# Changing a nanobody against a MerR family regulator, step by step

The target is an HTH transcriptional regulator of the MerR family, from Entomoplasmatales.

Target sequence: MKKLYLKDISKEIDLPEYVLRFYDKKGLIPFMNRDENNYRYIYYDKVSWLKTISCLKKAGMPLKEIKKYVDLALVGEQTFEERLKIILKQEKETLKQIEVLKEQLEFIQYKKEFYNKKSK

Starting nanobody, numbered sequentially rather than by an antibody scheme: QVQLVESGGGLVQPGGSLRLSCAASGFTFSDYFMTWVRQAPGKGPEWIAVIATNGYTVRTDSTKGRFTISRDNAKNTLYLQMTSLKPEDTALYYCAKVEFFDFNATIDYRGPGTQVTVSS

Computed backbone of the complex, before any changes:
Amino acid sequence: MKKLYLKDISKEIDLPEYVLRFYDKKGLIPFMNRDENNYRYIYYDKVSWLKTISCLKKAGMPLKEIKKYVDLALVGEQTFEERLKIILKQEKETLKQIEVLKEQLEFIQYKKEFYNKKSK
Amino acid sequence: QVQLVESGGGLVQPGGSLRLSCAASGFTFSDYFMTWVRQAPGKGPEWIAVIATNGYTVRTDSTKGRFTISRDNAKNTLYLQMTSLKPEDTALYYCAKVEFFDFNATIDYRGPGTQVTVSS
């Protein structure tokens, strides 16, 4: 199976190496391995796990919640219900942010129309 | 062929300790996450702990920190150190080889188990 070292992983998922080391230190990458020279690597089929972790982070999930989610996934199917609760909570938070952004957009559109009216 | 053989079970008094071992063969042990599960008579299986290829561990809250999973990749052996044993810990304990699908752990193979009986 193909090994990806930190430099390769960084290019594959577009995250700096120091972020990957930080995630590993926080226990977010339990499939991170060490070779005989102690260099970090993952197997290529685990890239999707890192992409999932990155997506959760981009959605605004706190690192401690992402770690909880990852730990639950390591257990297996018996934790599906608890993992769903975490995702539903994040859905609620994301919907709230969409509403805030919609309100901000309305204000910006109002200012745009205000200045358009003032121009000739 | 994949084989997992547990040992170290037996009869022990409450408050006692046991160290379970799981000898693995037929696969590259160091490449796989491993887990301990127990099953008491008349109950469903209960997950105990999982250990990653890099030594990271997650364990169930139900044992209150009394059980510690570990591995020796050089000896192809998984361990469960059990302390402060209680009658409710009486169960068949088995180790299992873990696979991952869709951000979820699944049991690929399990051993026949070793009986732990805690009785005064």

Every structure and every effect on binding here is a computed prediction, plausible but not measured.

## Step 1: D to E at position 31, T to N at position 53

Carrying E31 and N53, the binder is predicted to bind better than the starting design, and it becomes the current lead. In CDR1, D31 hydrogen-bonds to target Y43. The longer E31 still rests against Y43 but bonds to the backbone of target M1, which binder Y32 now also touches. In CDR2, N53 gives up the bond T53 makes to target N33. The added reach to M1 may explain the gain, though neither change is tested alone.

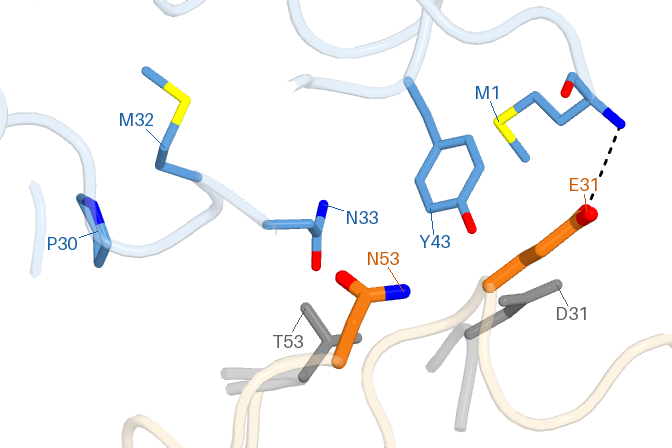
D to E at position 31 and T to N at position 53, with old side chains gray, new ones orange, and target residues, including M1, N33 and Y43, blue. These views use one predicted model apiece and draw its polar contacts as dashes; the discussion ignores those that don't recur across predictions.

## Step 2: F to Y at position 33, Y to N at position 56

In the presence of Y33 and N56, predicted binding appears greatly diminished, so the lead stands. In the lead, F33 lies against target F31, K46 and L74, while Y56 covers target P30, D71 and L74 and hydrogen-bonds to D71. The variant cannot be placed reliably. Burying a hydroxyl or removing a ring could each be costly on this largely nonpolar patch.

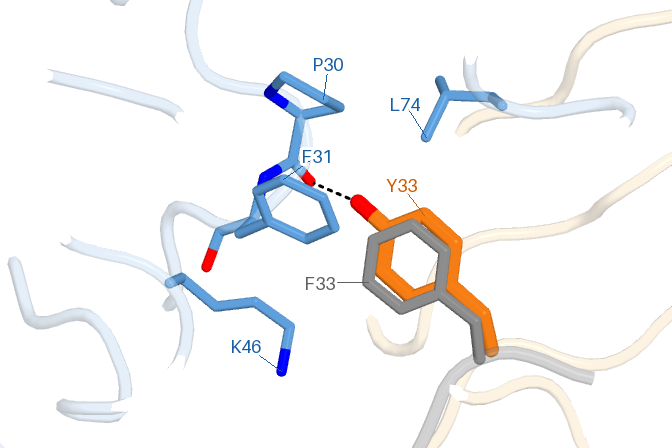
F to Y at position 33, near target F31, K46 and L74.

## Step 3: V to M at position 50, F to R at position 100

The M50 and R100 variant is one to drop, as it is expected to bind far worse. The lead's V50 touches target L74, and F100 in CDR3 meets target K46, W49 and L74. No dependable pose emerges, but methionine may crowd L74, and arginine may be repelled by K46.

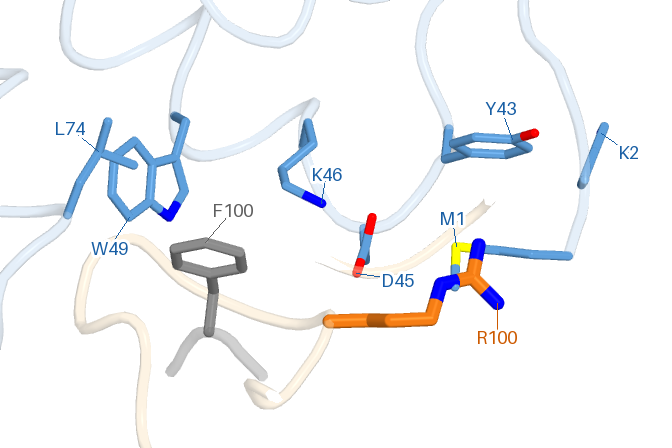
F to R at position 100, laid onto the earlier design's pose near target D45, K46 and W49.

## Step 4: S to F at position 30, F to W at position 100

With F30 and W100, computed binding comes out far weaker than for the current lead, and both changes are discarded. Binder S30 only grazes target Y43, whereas F100 already sits against target K46, W49 and L74. Tryptophan may be too large there, although the variant's placement is too uncertain to tell.

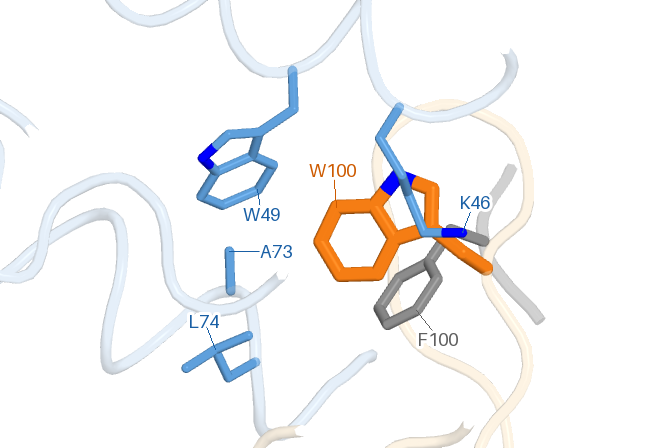
F to W at position 100, near target K46, W49 and L74.

## Step 5: N to T at position 53, Y to N at position 56

Carrying T53 and N56, the binder is severely impaired in predicted binding, so the lead is unchanged. T53 recovers its hydrogen bond to target N33, but N56 keeps no stable contact where tyrosine reaches target P30, D71 and L74. Binder E31 also loses its bond to target M1. Since threonine merely restores the starting residue, the missing ring is the likelier cause.

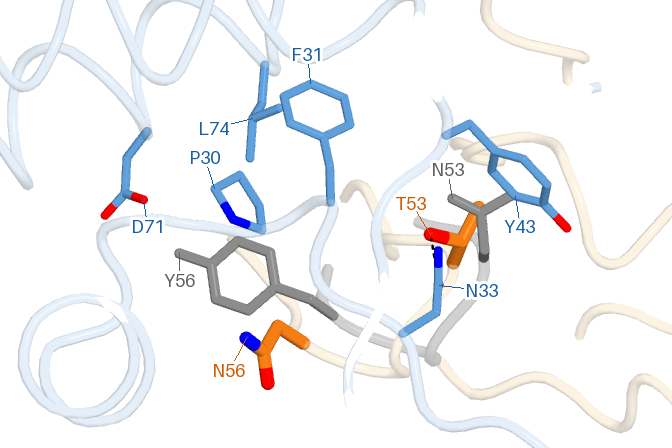
Y to N at position 56 and N to T at position 53, near target P30, N33, D71 and L74.

## Step 6: N to T at position 53, N to I at position 54

In the presence of T53 and I54, modelled binding appears sharply diminished, and the pair is set aside. The lead's N53 only brushes the target, but N54 hydrogen-bonds to the backbone of target P30 and M32. An isoleucine side chain cannot do this, which may be why the variant finds no convincing position.

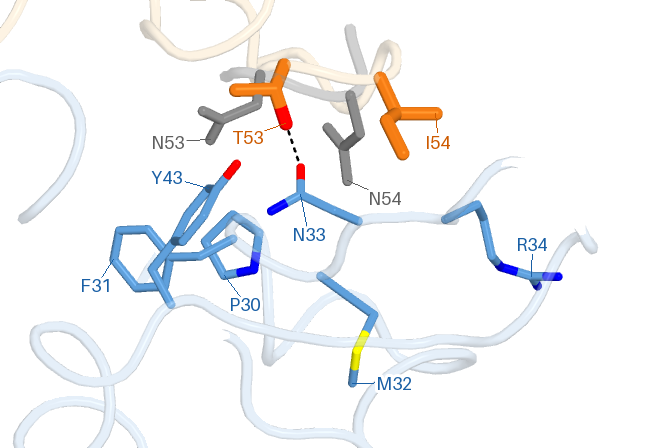
N to I at position 54 and N to T at position 53, near target P30, M32 and N33.

## Step 7: A to L at position 52, A to I at position 105

The L52 and I105 variant is a keeper: it is predicted to bind better and becomes the current lead. A52 scarcely reaches target P30, whereas leucine settles against P30, F31 and L74. I105 stays on target L74 but loses alanine's backbone hydrogen bond to target A73. Elsewhere, binder W47 and N53 gain bonds to target Q78 and N33, respectively. Fuller packing of the hydrophobic patch plausibly helps, but the credit belongs to the pair.

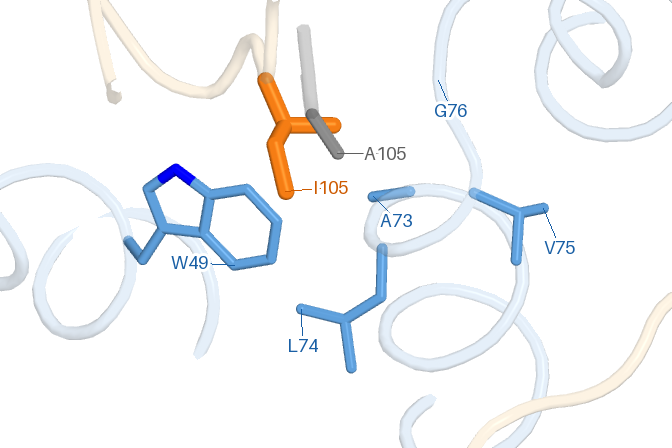
A to I at position 105, near target W49, A73 and L74.

## Step 8: N to D at position 104, I to F at position 105

With D104 and F105, predicted binding comes out much weaker than for the current lead, which stays. N104 hardly engages the target, while D104 forms a salt bridge with target R83. F105 keeps target L74 and adds G76. However, binder V50, V58 and T60 all lose their hold on target V75. Attractive local contacts may come at the price of packing elsewhere.

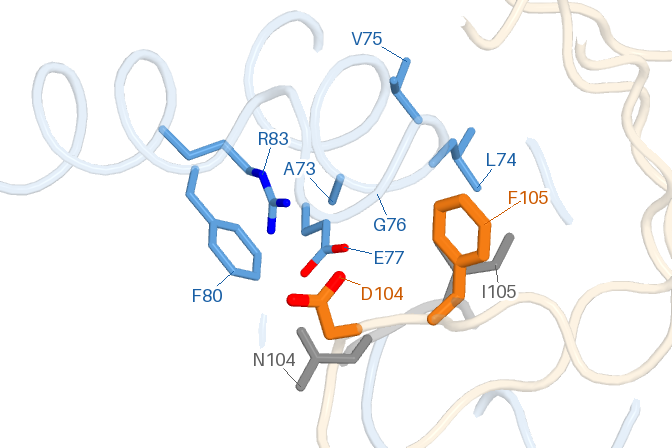
I to F at position 105 and N to D at position 104, near target L74, G76 and R83.

## Step 9: V to N at position 58, F to D at position 100

The N58 and D100 variant is dropped, with far worse computed binding. In the lead, V58 lies against target D71, L74 and V75, and F100 against target D45, K46 and W49. The new contacts are unresolved. Asparagine presumably suits the nonpolar L74 and V75 poorly, and aspartate may be repelled by D45.

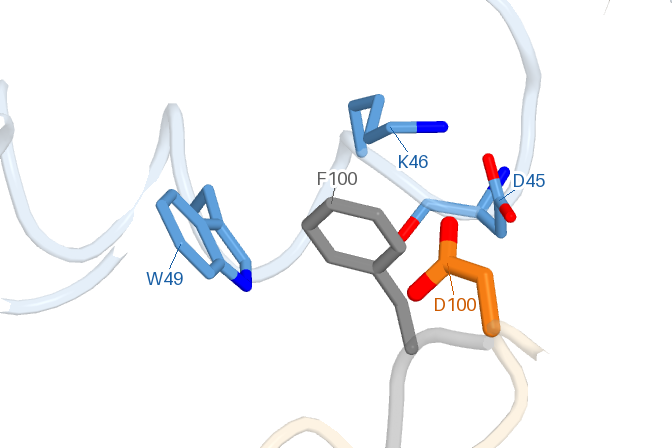
F to D at position 100, laid onto the earlier design's pose near target D45, K46 and W49.

## Step 10: Y to T at position 56, I to R at position 105

Carrying T56 and R105, the binder is expected to be greatly impaired relative to the current lead, and neither change is kept. There is no trustworthy pose to inspect. Threonine is probably too short to replace Y56 on target P30 and D71, and arginine puts a charge where I105 meets target L74.

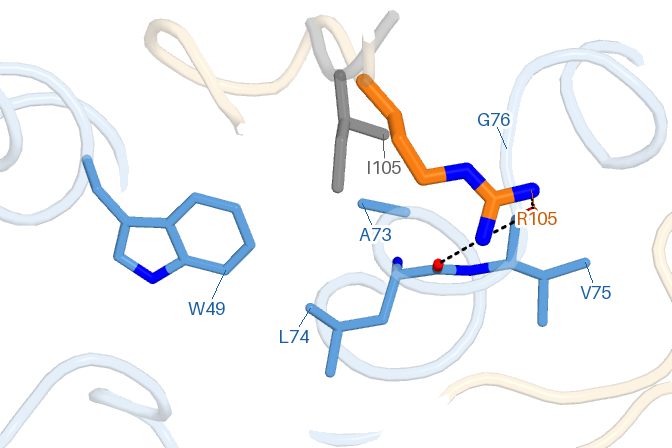
I to R at position 105, near target W49, L74 and G76.

## Step 11: N to E at position 53, D to G at position 102

In the presence of E53 and G102, predicted binding appears diminished, so the lead holds. E53 keeps the hydrogen bond to target N33 and adds packing there and on target Y43. D102 skims target S48, while G102 bonds through its backbone to target W49. Binder V50 and T60 slip off target V75, and this loss, or glycine's flexibility, may outweigh the gains.

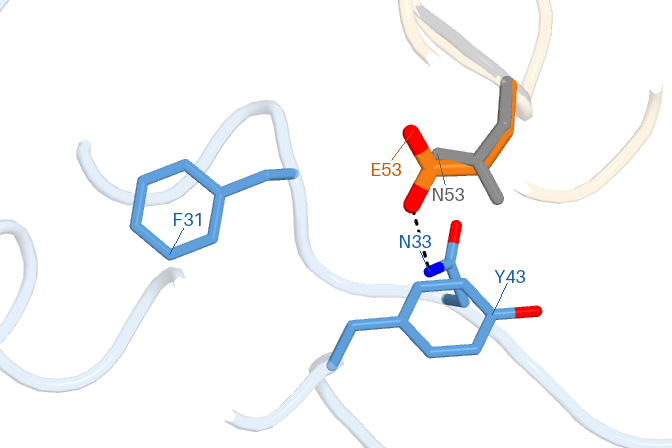
N to E at position 53, near target F31, N33 and Y43.

## Step 12: E to K at position 99, F to T at position 100

The K99 and T100 variant is kept as the current lead, since it is modelled to bind better. Position 99 has no lasting target contact before or after. F100 simply leans on target D45, K46 and W49, whereas T100 hydrogen-bonds to D45 and K46 and, through its backbone, to W49. Binder F101 gains packing on target D45, and F103 a backbone bond to target S48. A small, neutral hydroxyl group seems to suit this charged spot, although the charge reversal at position 99 may also contribute.

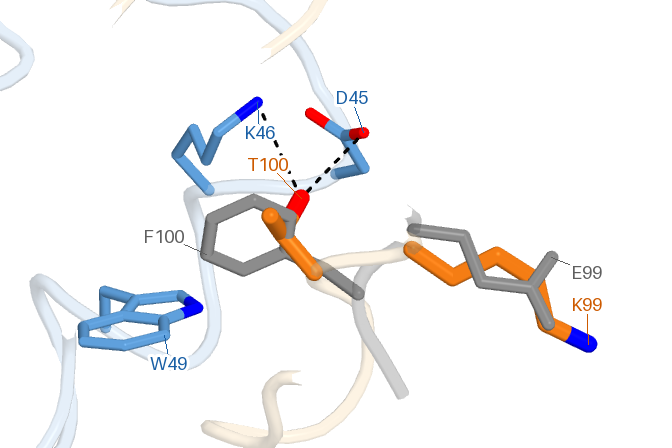
F to T at position 100 and E to K at position 99, near target D45, K46 and W49.

## Step 13: N to W at position 54, F to H at position 101

With W54 and H101, computed binding comes out far weaker than for the current lead, and the variant is rejected. The binder docks differently. Position 54 leaves the backbone of target P30 and M32 for K68, D71 and L72, while position 101 moves from target D45 to P30, F31 and N33. Losing N54's hydrogen bonds may unseat the original arrangement.

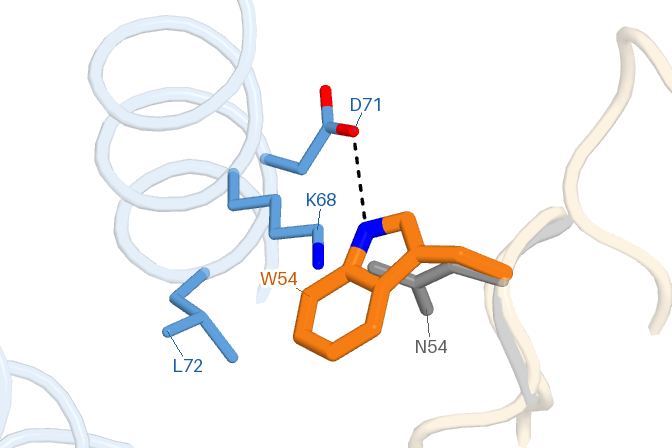
N to W at position 54, with the old binder laid onto the new pose near target K68, D71 and L72.

## Step 14: N to D at position 54, F to L at position 103

Carrying D54 and L103, the binder is heavily impaired in predicted binding, so the lead remains. The variant has no reliable pose. Unlike N54, aspartate cannot donate a side-chain hydrogen bond to the target backbone. Leucine may also underfill the space F103 occupies among target W49, T52, Y69 and A73.

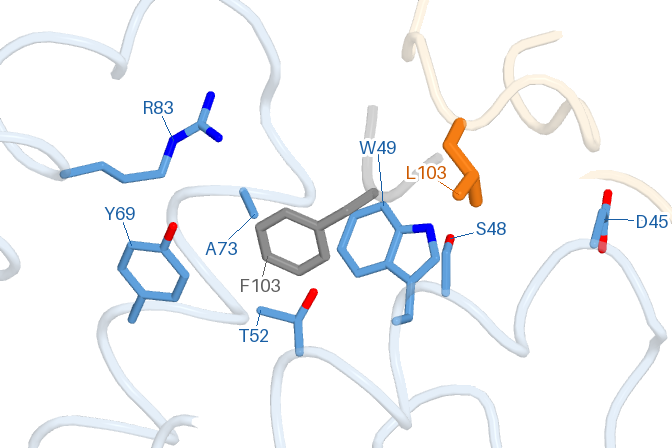
F to L at position 103, laid onto the earlier design's pose near target W49, T52, Y69 and A73.

## Step 15: F to W at position 33, I to Y at position 105

In the presence of W33 and Y105, modelled binding appears diminished, and neither goes forward. W33 keeps phenylalanine's partners and adds target W49. Y105 loses isoleucine's contact with W49 but hydrogen-bonds to the backbone of target L74 and V75. Meanwhile, binder T100 and F103 lose their backbone bonds to target W49 and S48, suggesting that the larger rings displace CDR3.

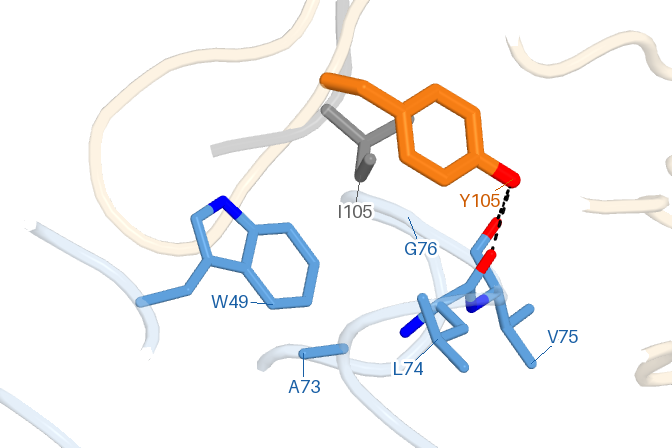
I to Y at position 105, near target L74, V75 and G76.

## Step 16: Y to F at position 32, F to Y at position 33

The F32 and Y33 variant is a drop, with worse predicted binding than the current lead. F32 touches target M1 just as tyrosine does. Y33 retains target K46 but loses target F31 and L74, and binder T100 and D102 lose backbone bonds to the target. The added hydroxyl probably fits this hydrophobic site poorly, consistent with step 2.

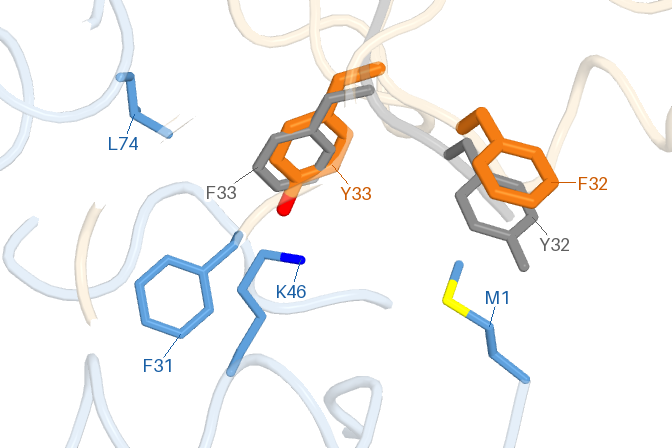
F to Y at position 33 and Y to F at position 32, near target M1, F31, K46 and L74.

## The final design

The best design is the lead from step 12, which also carries the changes from steps 1 and 7. It is predicted to bind far better than the starting nanobody, and its interface is modelled with confidence.

Final sequence: QVQLVESGGGLVQPGGSLRLSCAASGFTFSEYFMTWVRQAPGKGPEWIAVILNNGYTVRTDSTKGRFTISRDNAKNTLYLQMTSLKPEDTALYYCAKVKTFDFNITIDYRGPGTQVTVSS

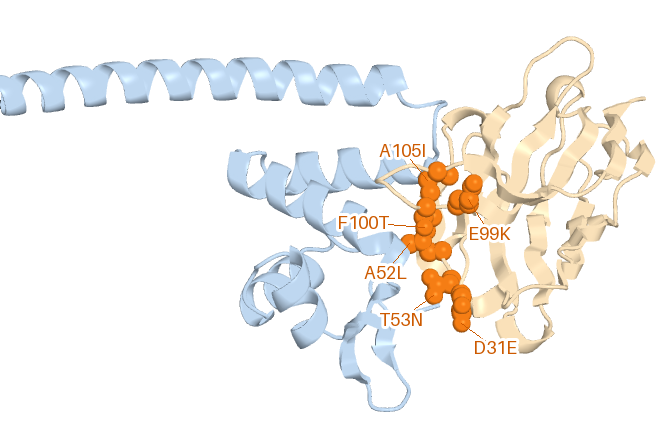
The whole final complex, with the target pale blue, the binder pale orange and side chains that differ from the start as orange spheres.

## What this target wants from a binder

Because the changes come in pairs, preferences at single positions are inferences.

The predictions favor close hydrophobic packing over target P30, F31, L74 and V75, supplied by binder F33, W47 and the aliphatic V50, L52, V58 and I105. They also favor keeping the aromatic Y56 against target P30 and D71, and F103 among target W49, T52, Y69 and A73.

At polar sites, they favor compact, neutral hydrogen-bonding residues: N53 for target N33, N54 for the backbone of target P30 and M32, and T100 for target D45 and K46. The longer E31 serves to reach target M1.

The predictions argue against short polar replacements at positions 56 and 58, replacing N54, charge or tryptophan at position 100, larger aromatics at position 33, and aromatics or arginine at position 105. They also tend to disfavor new contacts that loosen the grip on target V75 or break CDR3's backbone bonds to target S48 and W49.